# Side-chain swaps in a nanobody against a GST N-terminal domain

The nanobody covers a surface formed by two strands, the side of a helix and adjoining loops in a GST N-terminal domain-containing protein from Acalyptratae flies. All structures and effects on binding described here are computed rather than measured, and may be mistaken.

Target: MSAPILYYDDRSPPVRSCLMLIKMLNINVELRFVDLFKGAQFDKDFLALNPQHSVPTLVHNELLLTDSHVILIHLAEHFDEAGKWWPKEYADRMKVFNRLFFECSFLFRRDSDLMVLSRRVNCKL

Starting nanobody: DVQLVESGGGLVQAGGSLRVSCAASGRTSSINDMGWFRQAPGKEREFVAAINVRLDISYYADSVKGRFTISRDSAKNTVYLQMNSLKPEDTAVYYCAAGLRSSSYSITEASKYLYWGQGTQVTVSS

Structure prediction before any mutation:
Amino acid sequence: MSAPILYYDDRSPPVRSCLMLIKMLNINVELRFVDLFKGAQFDKDFLALNPQHSVPTLVHNELLLTDSHVILIHLAEHFDEAGKWWPKEYADRMKVFNRLFFECSFLFRRDSDLMVLSRRVNCKL
Amino acid sequence: DVQLVESGGGLVQAGGSLRVSCAASGRTSSINDMGWFRQAPGKEREFVAAINVRLDISYYADSVKGRFTISRDSAKNTVYLQMNSLKPEDTAVYYCAAGLRSSSYSITEASKYLYWGQGTQVTVSS
């Protein structure tokens, strides 16, 4: 029931994908800035939350999500009421999964696929 | 070193609309968030709406959602609050606020905001 909390640094391409979806769906998300250039990801409180010290990190309904693709799916599943970005039909939804994980594995252009960047060195699982 | 000036307040009948503005001047390049809070007589200041000016992400209190719209004009360093379907309970002094980045506070919390304007009165008559 509570608003999701996104720990972010918008200089990170995977974070920008999450931010884009948040804007498109007008999701009420609490944003917490983690300054990667100043090493804020290593602060004691953030390491206690996410030992992998990575952004994006999402906290929602007791879930901790540390992978941008999982975060995108979670946000779409909970906030895309019209099903514009996350299909409600099972087969169509599996096609979206197939595309997301294929792009993670092979680095595709981001222009057409929720900002999964073709320049991705930050595709982590 | 950031100054905020509100304008556009006034008297309006219930069901009417009003637009208030907040112009920021000074060292505005460091501003991350701009928001509106309001305070009715005898009540605590409460959050109304805010925008992350770097990301263009907007937030609203439940009591105003669907009726109020926050927007900005980046060329003028100005934030607007369009208030539609006004109710007598919207009567308050409306304060503009601006804040820097912070990991400690939500954009809906007054503590996130370092700079405050003088306020503009909005009165909604029944």
């Amino acid at each position: 029931m509570s608003a999701p909390i996104l720990y972010y640094d918008d200089r990170s391409p995977p974070v920008r994908s999450c931010l884009m979806l948040i804007k498109m769906l007008n999701i009420n998300v609490e944003l917490r800035f983690v300054d990667l250039f100043k090493g804020a990801q290593f602060d004691k409180d953030f390491l206690a939350l996410n030992p992998q010290h990575s952004v994006p990190t999402l906290v929602h309904n007791e879930l901790l999500l540390t992978d941008s693709h999982v975060i995108l799916i979670h946000l779409a599943e909970h906030f895309d009421e019209a099903g514009k970005w996350w299909p409600k039909e099972y087969a169509d939804r599996m096609k979206v999964f197939n595309r997301l994980f294929f792009e993670c594995s092979f680095l595709f252009r981001r222009d057409s696929d929720l900002m999964v960047l073709s320049r991705r060195v930050n595709c982590k699982l | 070193d950031v100054q905020l000036v509100e304008s556009g307040g006034g008297l309006v009948q219930a069901g009417g609309s009003l637009r208030v503005s907040c112009a920021a001047s000074g060292r505005t390049s460091s501003i991350n968030d701009m928001g509106w809070f309001r305070q009715a007589p005898g009540k605590e200041r409460e959050f109304v709406a805010a925008i992350n000016v770097r990301l263009d992400i907007s937030y609203y209190a439940d009591s105003v959602k669907g009726r109020f719209t926050i927007s900005r004009d980046s060329a003028k360093n100005t934030v607007y609050l369009q208030m539609n379907s006004l109710k007598p309970e919207d009567t308050a002094v409306y304060y503009c606020a601006a804040g820097l980045r912070s990991s400690s506070y939500s954009i809906t919390e007054a503590s996130k905001y370092l700079y405050w304007g003088q306020g503009t009165q909005v009165t909604v008559s029944s």

Numbering is sequential along each chain and follows no antibody scheme. At the start, the binder's CDR2 rests on target Tyr8, Asp10, Leu19, Lys23 and Val29, while CDR3 reaches Asp10, Glu30 and Phe33. Each mutant is made from and compared with the current lead, initially this starting design.

## CDR3 and the target strand

R101T+S106G is predicted to be deleterious, and no reliable binding pose emerges. Binder Arg101 forms a salt bridge with target Asp10 and lies against Phe33, while Ser106 hydrogen-bonds to target Glu30. Threonine lacks arginine's reach and charge, and glycine has no hydroxyl, so either swap could contribute.

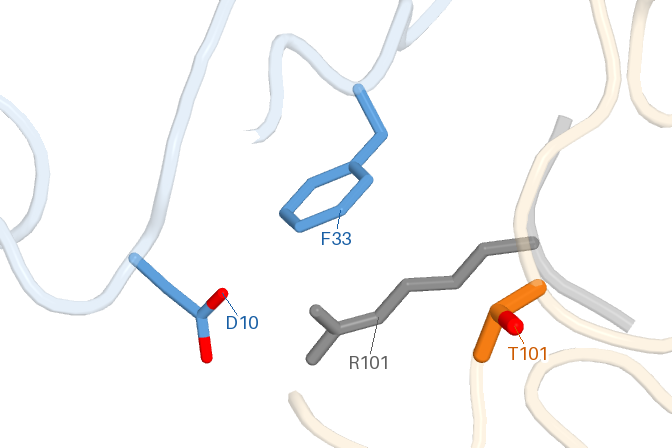
R101T, overlaid on the earlier pose, near target Asp10 and Phe33, with the old side chain gray, the new one orange and target residues blue. Each close-up shows one of several predicted models, with close polar atoms joined by dashes; the text follows the consensus of the predictions, so the two can differ.

S58N+Y105R is favored by the calculation and becomes the current lead. Binder position 58 in CDR2 makes no lasting contact with either side chain. In CDR3, Tyr105 only grazes target Arg32, whereas Arg105 grazes Glu30 as well, and binder Ile107 gains a backbone hydrogen bond to Glu30. A positive charge near that glutamate may help seat the loop.

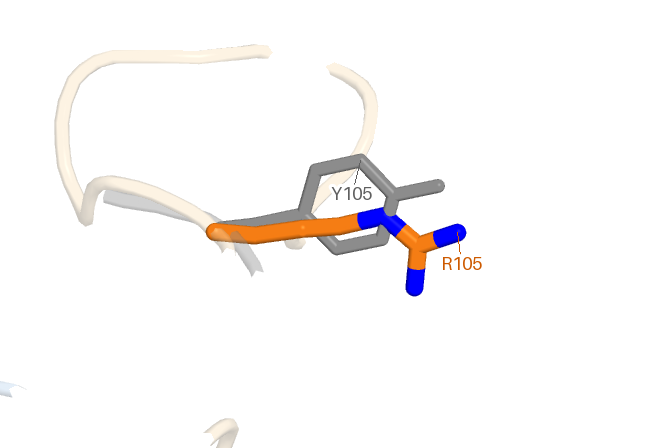
Y105R, with no target residue close enough to be drawn.

L55V+S102I ranks far lower, with no dependable pose. In the lead, Leu55 of CDR2 nestles against target Tyr8, Asp10 and Leu19, and its backbone hydrogen-bonds to Lys23. Ser102 of CDR3 pairs backbone to backbone with target Phe33. Both replacements branch close to the main chain and could constrain a loop, but this mutant cannot separate their effects.

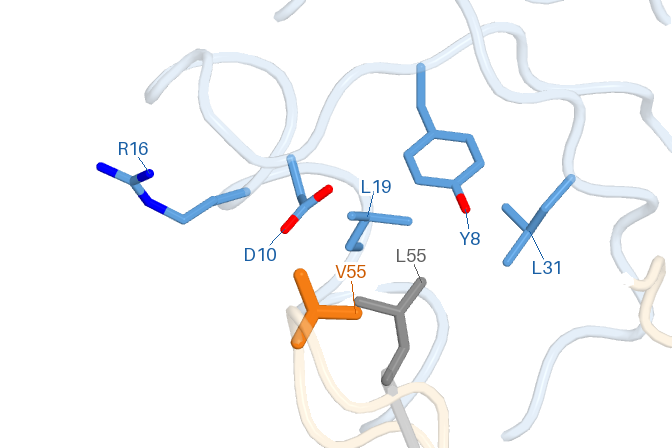
L55V among target Tyr8, Asp10, Arg16, Leu19 and Leu31.

The calculation strongly disfavors S103W+R105Q, which yields no well-defined complex. Binder Ser103 lightly brushes target Tyr7, Arg32 and Phe33, where an indole ring may be hard to accommodate. Glutamine at 105 also removes the positive charge near target Glu30.

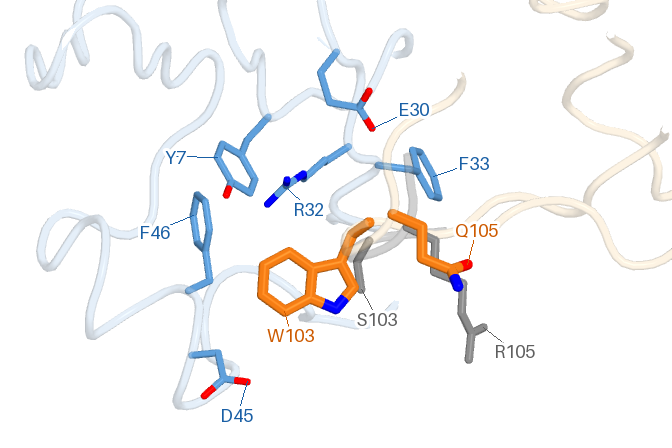
S103W and R105Q with target Tyr7, Glu30, Arg32, Phe33, Asp45 and Phe46.

## The Tyr8 patch and the Asn28 loop

N32E+L55V+S111K is predicted to be beneficial, and all three swaps are carried forward. In CDR1, Asn32 merely skims target Tyr8, but the longer Glu32 hydrogen-bonds to it, as binder Arg101 now does too. Val55 gives up leucine's contact with Tyr8 while keeping those with Asp10, Leu19 and Lys23, perhaps leaving room for these polar partners. Position 111 in CDR3 stays clear of the target, and binder Ile107 loses its bond to Glu30. Valine is evidently tolerated at 55, which casts suspicion on S102I in the earlier pair.

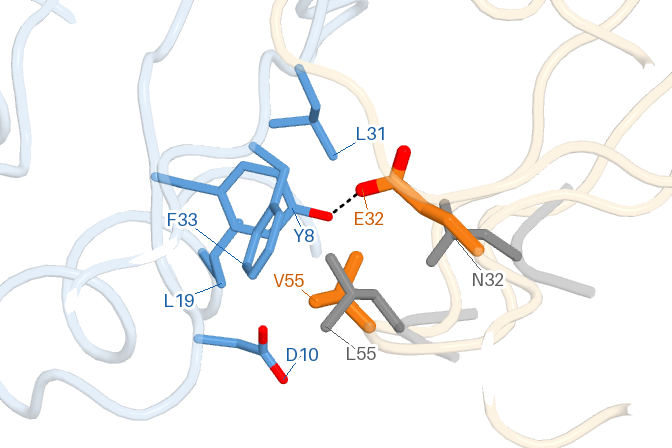
L55V and N32E with target Tyr8, Asp10, Leu19, Leu31 and Phe33.

D56E+Y59I, both in CDR2, ranks lower. Either acid at 56 makes only glancing contact with target Lys23. Binder Tyr59 hydrogen-bonds to the backbone of target Val29, whereas Ile59 leans on Asn28 without that bond, and Arg101 loses its bond to Tyr8. Binder Ile57 gains packing on target Leu19 and Leu31, and Tyr60 a backbone bond to Asn28, but these apparently do not compensate.

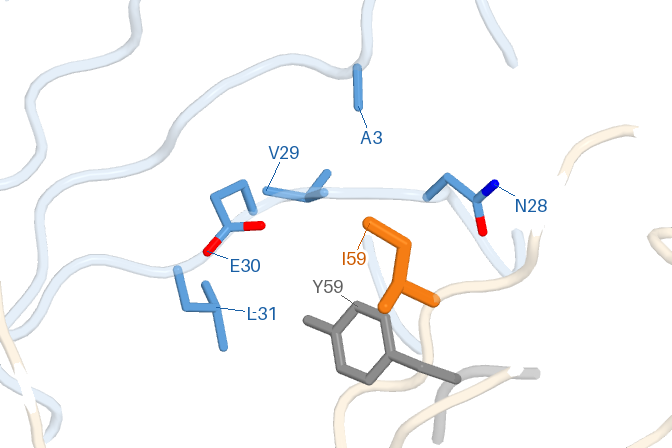
Y59I beside target Ala3, Asn28, Val29, Glu30 and Leu31.

## CDR2 and CDR3 around Leu31 and Phe33

N58S+S102I+K112N is predicted to be strongly deleterious, and the binder cannot be placed with confidence. Neither Asn58 in CDR2 nor Lys112 in CDR3 has a persistent target contact. Of the three binder residues, only Ser102 does, through its backbone pairing with target Phe33.

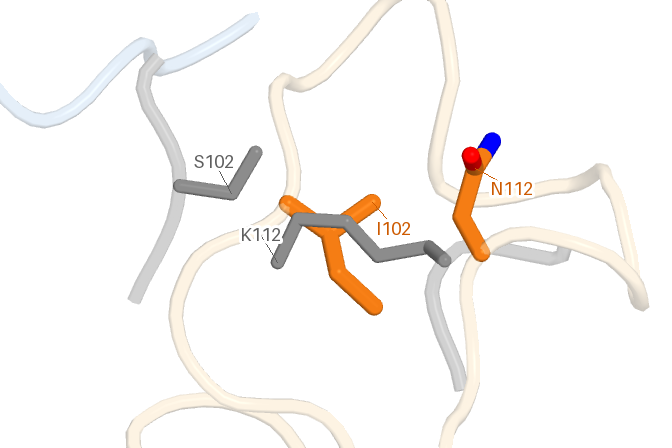
S102I and K112N overlaid on the earlier pose, with no target residue close enough to be drawn.

N58S+S102I ranks far below the current lead, again without a reliable pose, so K112N is not needed for the loss. Because the starting design docks with Ser58, Ile102 is the likelier cause. Its branched side chain may disturb the CDR3 shape that brings the backbone alongside target Phe33.

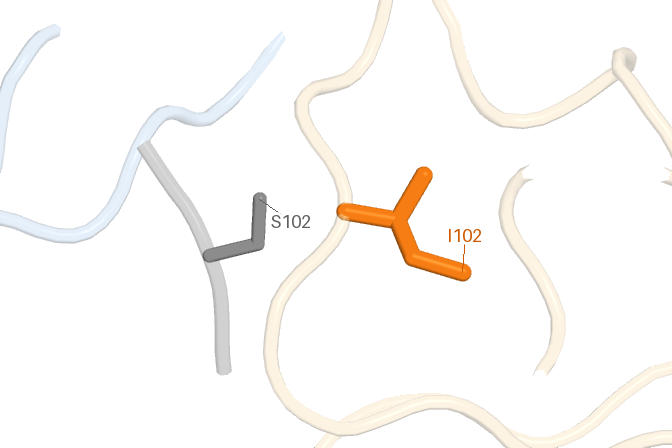
S102I overlaid on the earlier pose, with no target residue near enough to show.

N52R+S104D is heavily disfavored by the calculation and leaves the docking unresolved. Asn52 in CDR2 hydrogen-bonds to target Tyr8, and a long, charged arginine may not fit in its place. Ser104 in CDR3 only brushes target Arg32. An aspartate there might complement that charge, but no benefit is apparent in this pair.

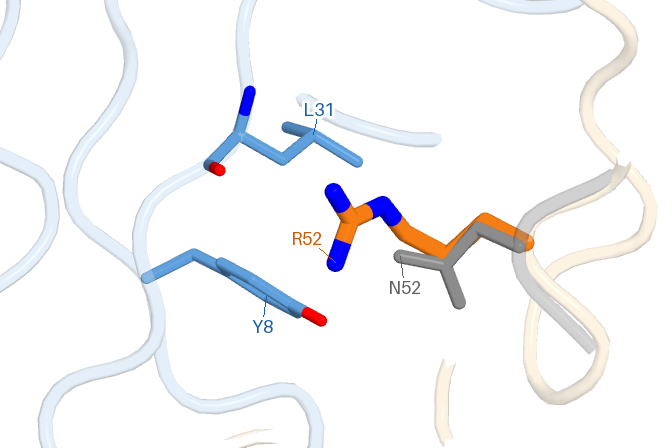
N52R, overlaid on the earlier pose, near target Tyr8 and Leu31.

Y59W+R101K ranks much lower. Binder Trp59 keeps the bond to the target's Val29 backbone, adds one to Asn28, and spreads over Asn28, Val29 and Leu31. Lys101, despite its charge, retains none of arginine's contacts with Tyr8, Asp10 and Phe33, and binder Glu32 releases Tyr8. Binder Arg54 takes over Asp10 and Phe33 but comes close to target Arg11, where charge repulsion may offset the gains.

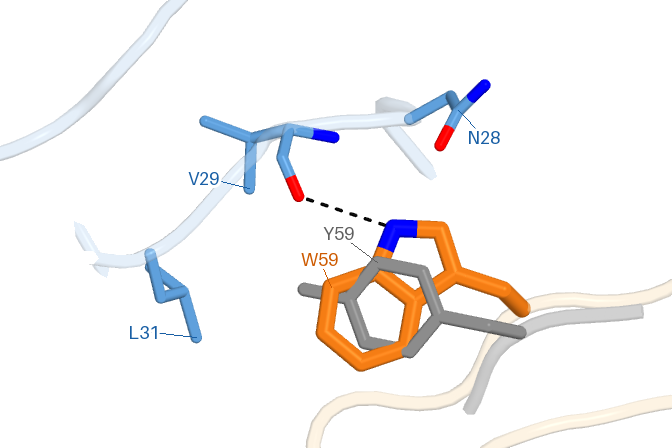
Y59W against target Asn28, Val29 and Leu31.

The calculation disfavors R101S+S102W+S103P. Binder Ser101 and Trp102 merely skim target Phe33, and Pro103 loses serine's light contacts. CDR3 thus gives up the Tyr8 bond, the Asp10 salt bridge and the backbone pairing with Phe33. Binder Arg54 settles onto Tyr8, Asp10 and Phe33, though without a salt bridge, which may make it an incomplete substitute.

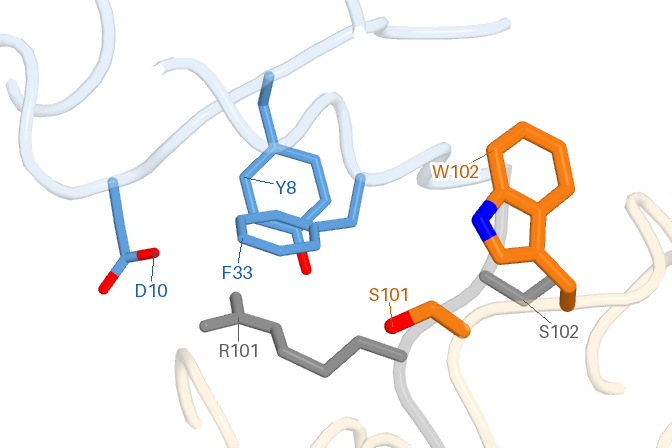
R101S and S102W with target Tyr8, Asp10 and Phe33.

N52I+I57P+Y59E is predicted to be highly deleterious, and no credible pose is found. In the lead, binder Asn52 bonds to target Tyr8, Ile57 lies against Lys23, and Tyr59 bonds to the Val29 backbone. Isoleucine has no polar group, proline restricts the main chain, and glutamate brings a negative charge near target Glu30, so CDR2 may be upset in several ways.

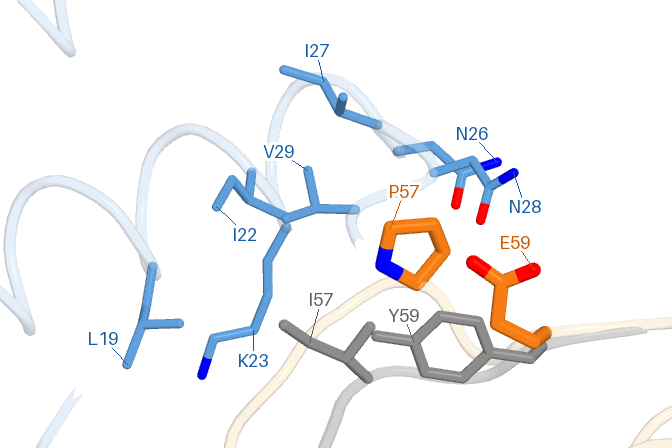
Y59E and I57P, overlaid on the earlier pose, with target Leu19, Ile22, Lys23, Asn26, Ile27, Asn28 and Val29.

## The Asp10 patch and the Val29 backbone

V55K+R101N+S103F falls far down the ranking, with no trustworthy pose. Lysine brings a charge to where binder Val55 meets target Leu19, close to the like-charged Lys23. Asparagine cannot reproduce Arg101's salt bridge to target Asp10, and phenylalanine may crowd the strand that Ser103 only brushes. The individual costs are unknown.

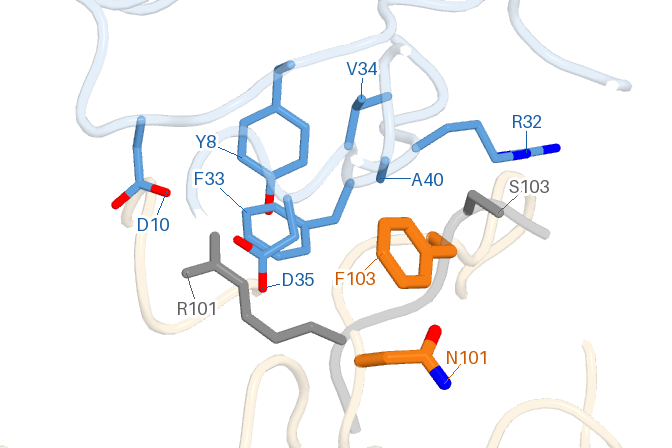
R101N and S103F, overlaid on the earlier pose, with target Tyr8, Asp10, Arg32, Phe33, Val34, Asp35 and Ala40.

Y59N+R101Q ranks higher and becomes the current lead. Binder Asn59 preserves tyrosine's bond to the target's Val29 backbone and adds packing on Asn28. Gln101 abandons Tyr8, Asp10 and Phe33, but Arg54 of CDR2 now lies against Tyr8 and Phe33 and forms the salt bridge with Asp10. Binder Glu32 and Asn52 both lose their Tyr8 bonds. The target's acidic, aromatic patch therefore seems able to accept an arginine from either loop.

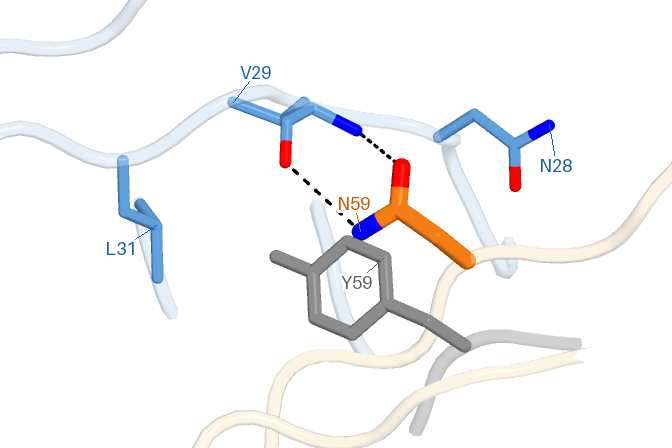
Y59N beside target Asn28, Val29 and Leu31.

V55L+N59Y+Q101R, which restores three starting residues, is strongly disfavored by the calculation. Leu55 touches the same target residues as Val55. Tyr59 stretches over target Ala3, Asn28, Val29 and Glu30 but lacks the backbone bond, and Arg101 reaches Phe33 without bridging to Asp10. Binder Glu32 regains Tyr8, while Arg54 leaves Tyr8 and Phe33, and Asn52 leaves Leu31. The two arginines may be competing for one patch.

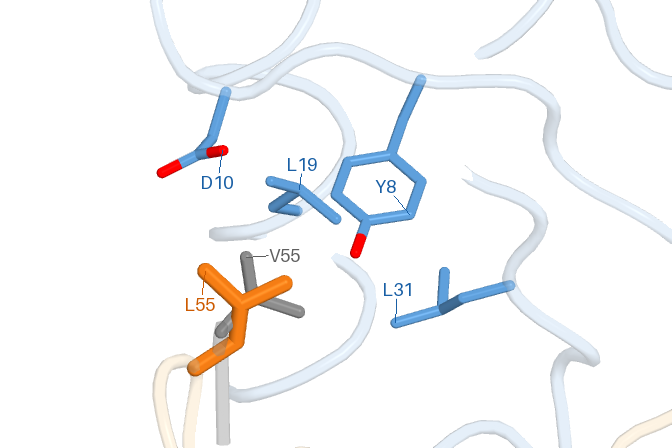
V55L among target Tyr8, Asp10, Leu19 and Leu31.

N59Y+S102I is predicted to be severely deleterious and gives no settled pose. It replaces binder Asn59, which holds target Asn28 and the Val29 backbone, and Ser102, which in this lead only grazes Leu31. Tyr59 permits docking in earlier designs, whereas no mutant with Ile102 docks confidently. Contacts explain little here, and an effect on CDR3 shape is plausible.

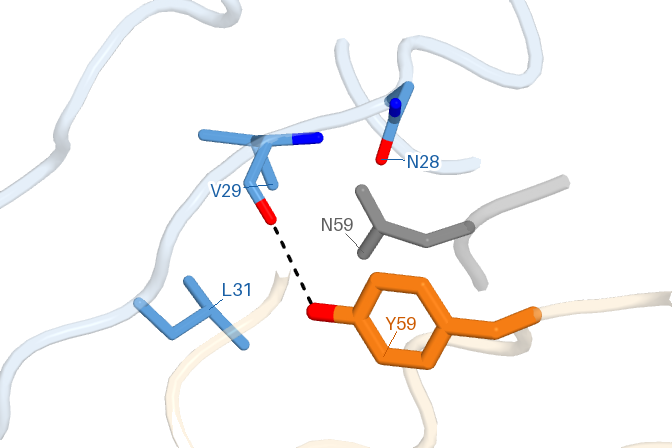
N59Y, overlaid on the earlier pose, near target Asn28, Val29 and Leu31.

## The interface as a whole

The best design is the Y59N+R101Q mutant, which differs from the start by N32E+L55V+S58N+Y59N+R101Q+Y105R+S111K. It ranks far higher than the starting nanobody, and its predicted interface is of moderate confidence.

Final nanobody: DVQLVESGGGLVQAGGSLRVSCAASGRTSSIEDMGWFRQAPGKEREFVAAINVRVDINNYADSVKGRFTISRDSAKNTVYLQMNSLKPEDTAVYYCAAGLQSSSRSITEAKKYLYWGQGTQVTVSS

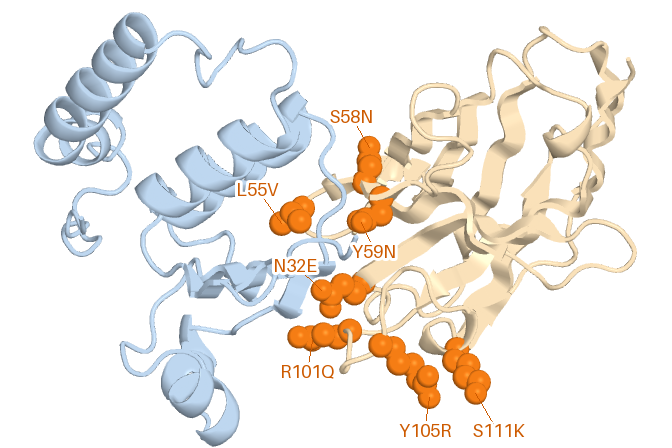
The final complex, with the target pale blue, the binder pale orange and side chains that differ from the start as orange spheres.

The predictions favor an interface carried largely by CDR2. Target Asp10, flanked by Tyr8 and Phe33, suits an arginine that can both pair with the acid and lie against the rings, here binder Arg54 with a neutral glutamine at 101. The helix face and neighboring Leu31 suit aliphatic side chains: binder Val55 covers Leu19 and bonds through its backbone to Lys23, while Ile57 covers Leu19, Ile22, Lys23 and Leu31. Binder Asn52 also rests on Leu31.

The target loop from Asn26 to Val29 takes hydrogen bonds, from a compact polar Asn59 and from framework Tyr60 and Lys65. Along the strand, small serines serve well in CDR3, with binder Ser106 and the Ile107 backbone bonding to target Glu30, and the Ser103 backbone to Arg32.

Because every swap comes with others, the cautions remain inferences. The predictions argue most consistently against isoleucine at binder position 102. They also disfavor mutants with large aromatics at 103, arginine or isoleucine at 52, lysine at 55 or proline at 57, and those that lose the hydrogen bond from position 59 to the target's Val29 backbone.